User: The target is the DNA polymerase beta domain protein region from Thermoprotei.

Target sequence: MVDSRLKLLREWKKVVQVFASIVKMLYPESEVYLFGGAAEKRLTVLSDIDVMVVLRERVTPEKRVEVIARIWETLEKAGIPPYYPLEIHVVDPKTLEEYKRRGAKLIKLA

Starting nanobody, numbered sequentially: EVQLVESGGGVVQPGGSLRLSCVASRIISRLPLVAWYRQTPGNQRDWLATIYSRDSIKYADSVKGRFTVSRDNAKNTVYLQMNSLRPEDTALYYCRDRVRHYWGQGTLVTVSS

Model: All structures here are computed, and every verdict on binding is a prediction from a modeled interface score, not a measurement.

User: What does R30W+P32L+R96Y+R100W do to the nanobody?

Model: Computed binding stays about level. In CDR3, Trp100 lies against target Pro61, Arg64 and Val65, where arginine only grazed Val65, but Tyr96 gives up the salt bridge to target Asp48. In CDR1, Leu32 keeps proline's contact with Val65, and Trp30 finds no lasting partner. Gain and loss may cancel, and the starting design remains the baseline.

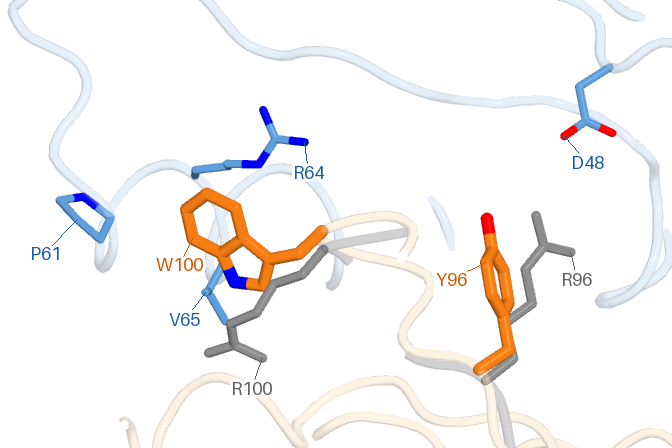
R100W and R96Y near target Asp48, Pro61, Arg64 and Val65, with old side chains gray, new ones orange and target residues blue. Each close-up shows one of several predicted models, with close polar atoms joined by dashes; only those that persist from model to model count as bonds in the text.

User: What about T50S+R54N+R96G+R100Y?

Model: This is a large predicted loss, with no reliable docking. In the baseline, CDR2's Thr50 touches target Pro82, the backbone of its Arg54 hydrogen-bonds to target Glu73, and CDR3's Arg96 pairs with target Asp48. Removing three arginines may weaken attraction to these acidic surroundings, though no single replacement can be blamed.

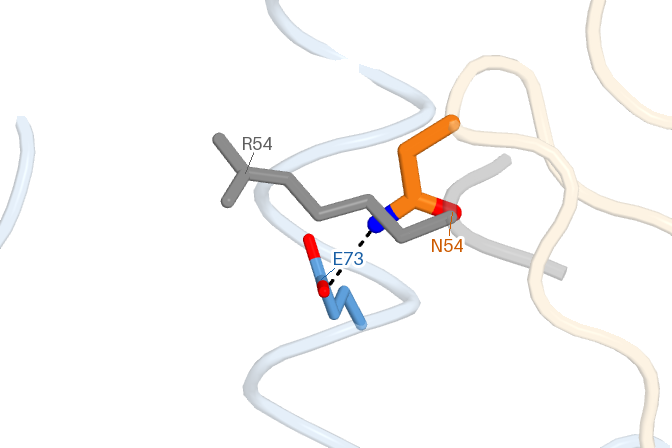
R54N beside target Glu73.

User: And S53Y+K58L+R98N+V99L?

Model: It is far inferior by the score, and its placement is uncertain. The replacements disturb CDR2's hydrogen bond from Ser53 to target Glu73 and salt bridge from Lys58 to target Glu76. They also alter CDR3, where Arg98 rests on target Trp72 and Val99 meets target Val65 and Ile68. Any of these could matter.

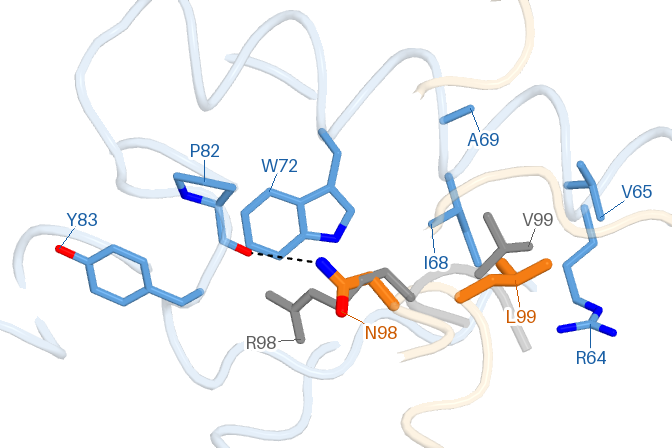
R98N and V99L near target Val65, Ile68, Trp72 and Pro82.

User: How does S53T+K58R fare?

Model: Computed binding goes down. Binder Arg58 preserves the salt bridge to target Glu76, but Thr53 trades serine's hydrogen bond to target Glu73 for contact with Ala69. Binder Thr50 also leaves target Pro82. New contacts elsewhere, including binder Arg96 with target Glu87, apparently do not compensate.

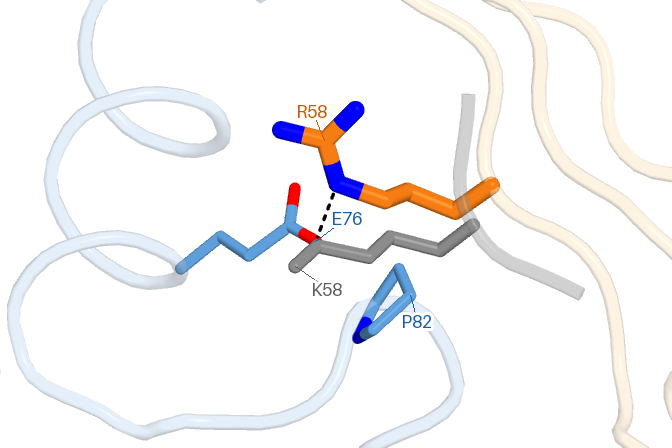
K58R beside target Glu76 and Pro82.

User: What happens with Y52T+R98S?

Model: The mutant suffers a large predicted loss and has no dependable pose. CDR2's Tyr52 covered target Trp72, Glu73, Glu76 and Pro82, while binder Arg98 hydrogen-bonded to the backbone of target Pro82 and Tyr84. Both also lay against Trp72, so shortening them together probably leaves that ring poorly covered.

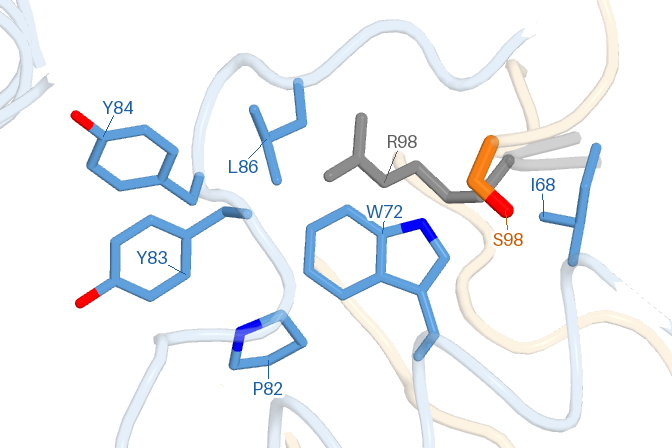
R98S near target Trp72, Pro82 and Tyr84.

User: Next is L33T+Y52R.

Model: Computed binding falls steeply, and no convincing complex emerges. CDR1's Leu33 and CDR2's Tyr52 both contacted target Trp72. A small polar residue and a flexible charged one may be poor substitutes around that aromatic surface.

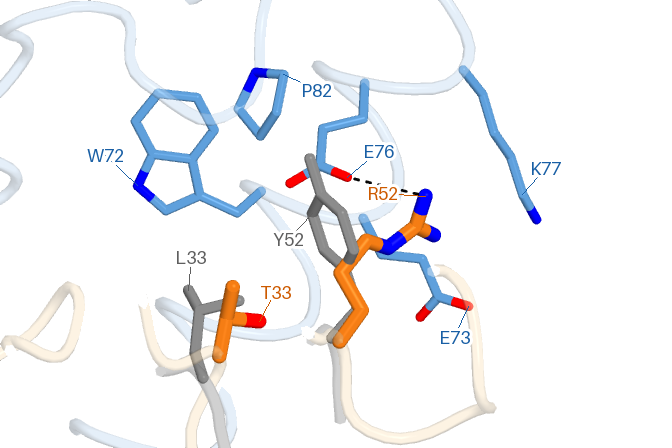
Y52R and L33T near target Trp72, Glu73 and Glu76.

User: What comes of L33R+V99W?

Model: By the score it is far inferior, with no trustworthy binding geometry. Binder Val99 sat against Val65 and Ile68 on the target helix, where tryptophan may be too bulky. Arginine at binder position 33 also puts a charge where leucine met target Trp72.

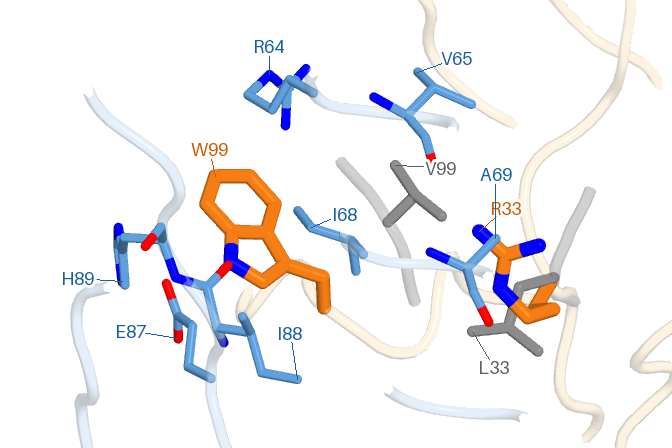
V99W and L33R, laid onto the earlier design's pose, near target Val65, Ile68 and Ala69.

User: And P32Y+R98W?

Model: The prediction is a large loss, without a settled pose. Binder Pro32 touched target Val65, and tryptophan cannot reproduce the reach and hydrogen bonding of binder Arg98. The two large rings might also crowd the interface.

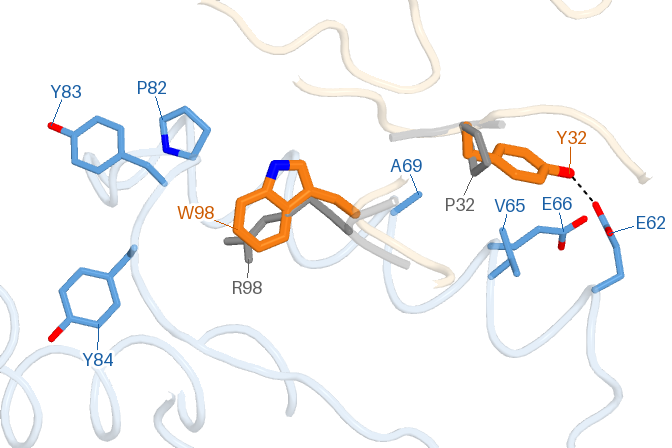
R98W and P32Y near target Val65, Pro82 and Tyr84.

User: What does Y52F+S56R do?

Model: Computed binding goes up, making this mutant the baseline. In CDR2, Ser56 had no lasting contact, whereas Arg56 forms salt bridges with target Glu73 and Glu76 and lies along Lys77. Binder Phe52 stays against both glutamates but loses target Trp72 and Pro82. The new charge pairing is the likelier explanation, although neither replacement appears alone.

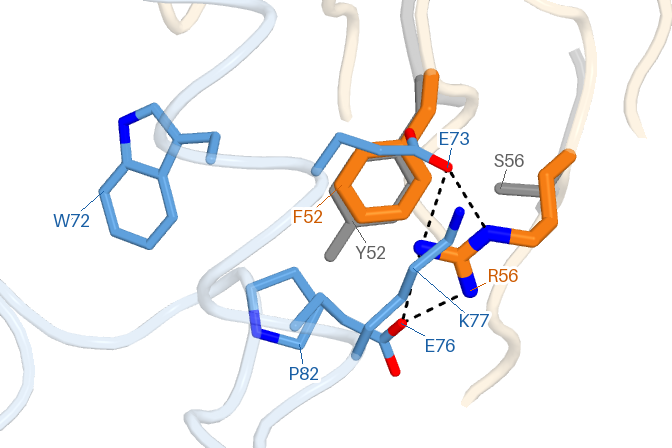
Y52F and S56R near target Trp72, Glu73, Glu76 and Lys77.

User: How about P32V+R98G?

Model: There is little predicted change, so the baseline stays. Binder Val32 keeps target Val65 but loses Ala69. Binder Gly98 only brushes target Ile68 and Trp72, giving up arginine's hydrogen bonds to the target backbone. The contacts do not explain this tolerance, but Arg98 is evidently not indispensable in this setting.

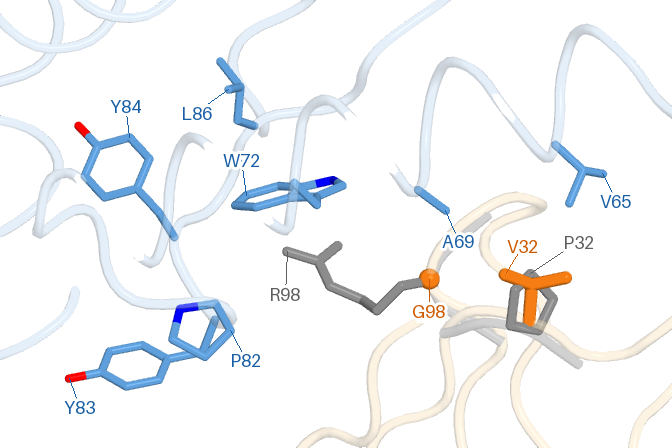
R98G and P32V near target Val65, Ala69, Trp72 and Pro82.

User: What about F52H+R98P?

Model: Computed binding drops sharply, leaving no credible pose. Histidine puts a smaller, more polar ring where binder Phe52 met target Glu73 and Glu76. Proline removes the hydrogen bonds of binder Arg98 and, unlike glycine, restricts the backbone, which might distort CDR3.

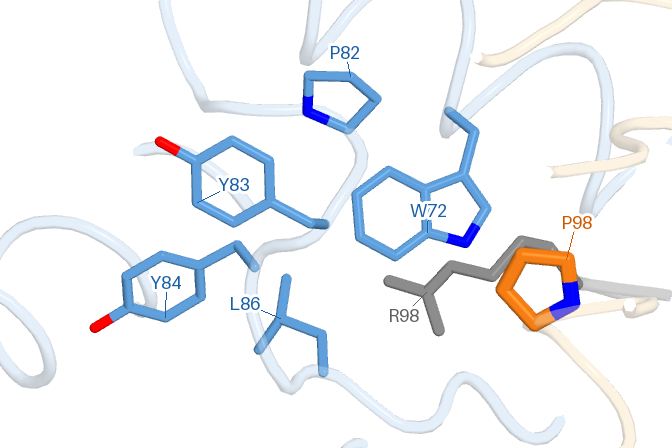
R98P, laid onto the earlier design's pose, near target Trp72, Pro82 and Tyr84.

User: And S53D+K58M?

Model: This mutant is inferior by the score. Binder Met58 touches target Glu76 and Pro82 but cannot form lysine's salt bridge. Binder Asp53 makes no stable contact and brings negative charge to where serine grazed target Glu73. Both replacements make CDR2 less positive opposite an acidic patch, a plausible cause.

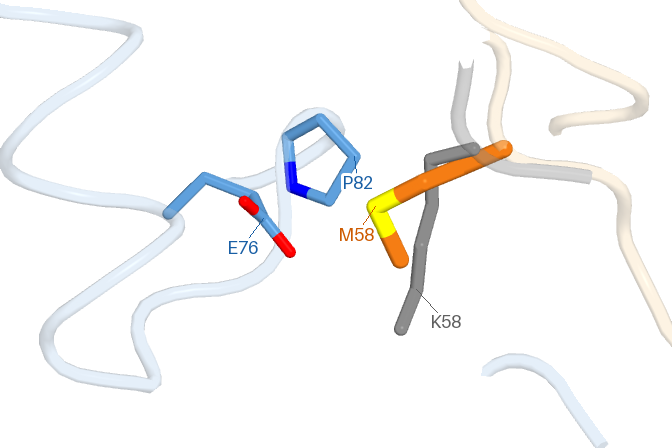
K58M beside target Glu76 and Pro82.

User: How does T50V+R98I compare?

Model: It gives a predicted loss. Binder Val50 retains target Pro82, and Ile98 still rests on target Trp72, but the hydrogen bonds to the backbone of Pro82 and Tyr84 disappear. Since glycine was tolerated without them, isoleucine's branched shape or the loss of Thr50's hydroxyl may contribute.

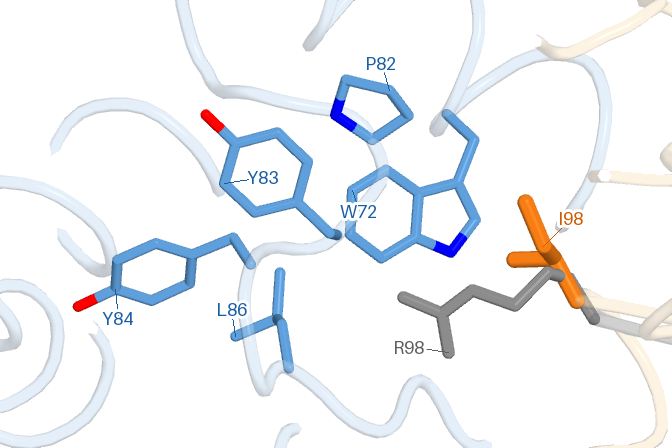
R98I near target Trp72, Pro82 and Tyr84.

User: What follows from V99M+H101Y?

Model: Computed binding goes down a long way. In CDR3, Met99 adds target Ala69 to valine's contacts with Val65 and Ile68. Tyr101 keeps histidine's contact with target Glu87 and hydrogen-bonds to the backbone of Ile88. Binder Arg56 leaves target Lys77, but the contacts hardly explain so large a drop. Larger side chains may fit this spot poorly.

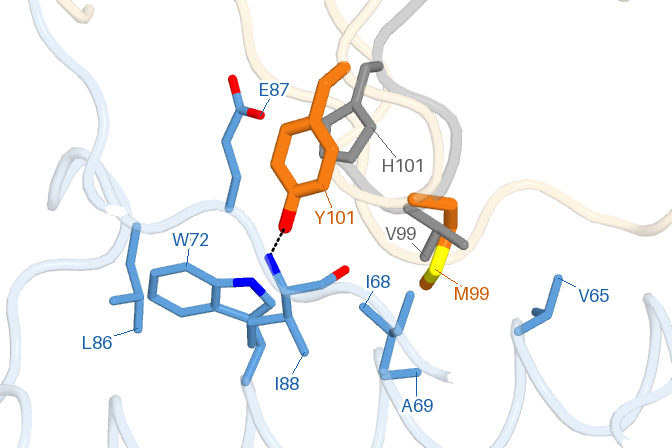
V99M and H101Y near target Val65, Ile68, Ala69, Glu87 and Ile88.

User: What about V34M+V99T?

Model: The mutant is superior by the score and becomes the baseline. Binder Thr99, about valine's size, touches target Ala69 as well as Val65 and Ile68. Binder Leu33 also reaches Ala69, and Arg98 adds a hydrogen bond to the backbone of target Leu86. Similar additions accompanied Met99, so they cannot be the whole explanation. CDR1's Met34, like the valine it replaces, has no steady target contact but could act indirectly.

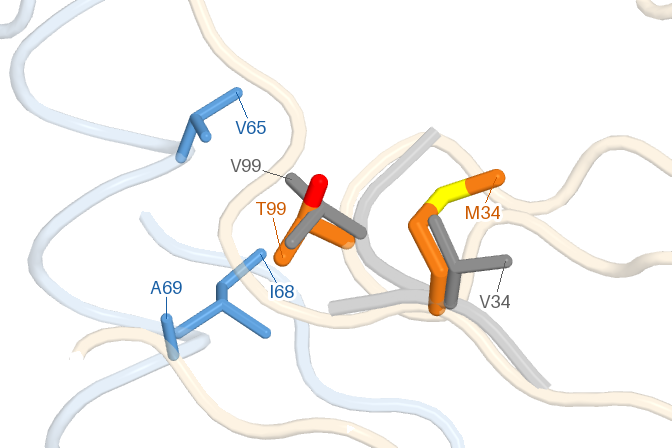
V99T and V34M, with target Val65, Ile68 and Ala69.

User: What does S53T+K58R do on this baseline?

Model: Predicted binding is essentially unchanged, and the pair is not kept. Binder Arg58 holds target Glu76 as lysine does. This time binder Thr53 hydrogen-bonds to target Glu73, which serine only grazed. Earlier the same pair cost that bond, which may explain the different outcomes.

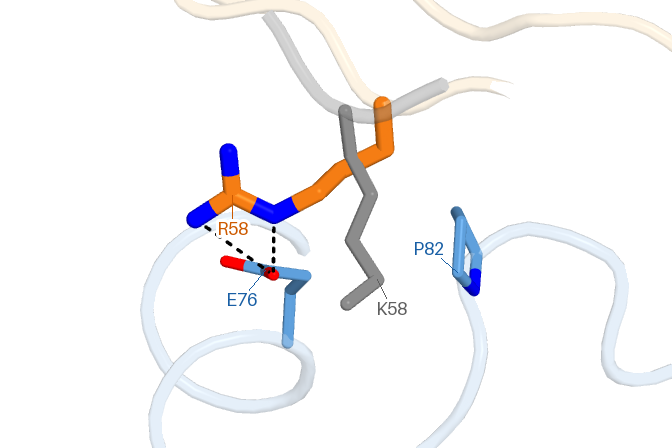
K58R next to target Glu76 and Pro82.

User: And P32L+L33V+S53A+R54S?

Model: This is a predicted gain, and it is carried forward. Binder Leu32 adds target Glu66 to proline's contacts with Val65 and Ala69. The smaller Val33 keeps Ala69 but releases target Trp72, which binder Phe52 now reaches. Binder Ser54 hydrogen-bonds to target Glu73, where arginine had no lasting contact, and Ala53 only skims the helix. The two loops may settle better together, though the credit cannot be divided.

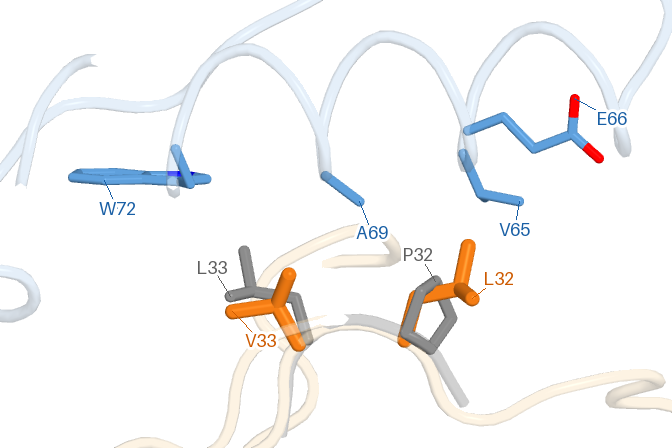
P32L and L33V near target Val65, Glu66, Ala69 and Trp72.

User: Which design is best overall?

Model: That last mutant, which combines P32L+L33V+V34M+Y52F+S53A+R54S+S56R+V99T. It is far superior to the start by the score, and its interface is predicted with confidence.

Final sequence: EVQLVESGGGVVQPGGSLRLSCVASRIISRLLVMAWYRQTPGNQRDWLATIFASDRIKYADSVKGRFTVSRDNAKNTVYLQMNSLRPEDTALYYCRDRTRHYWGQGTLVTVSS

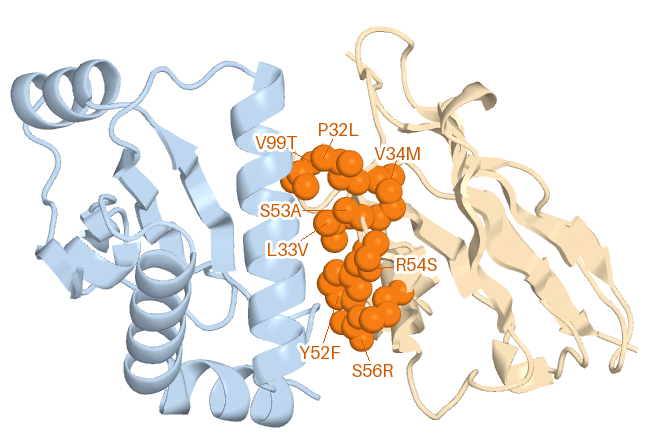
The whole final complex, with the target pale blue, the binder pale orange and side chains that differ from the start as orange spheres.

User: What does this target want from a binder?

Model: The predictions favor positive charge facing the helix's glutamates. Binder Arg56 pairs with target Glu73 and Glu76, Lys58 with Glu76, and Arg30 with Glu66, while Ser54 adds a hydrogen bond to Glu73.

They also favor modestly sized side chains along target Val65, Ile68 and Ala69, supplied by binder Leu32, Val33 and Thr99. Target Trp72 is covered by an aromatic ring, binder Phe52, and by Arg98, which also hydrogen-bonds to the backbone of target Pro82 and Tyr84. At the edges, binder Trp47 in the framework and Thr50 meet target Pro82, and His101 meets target Glu87 and Ile88.

The predictions argue against enlarging binder position 99, putting threonine, arginine or histidine at 52, and removing the charge at 58. Arginine is the safest choice at 98, where only the glycine mutant holds level. Because every mutant combines replacements, these preferences for individual positions remain inferences.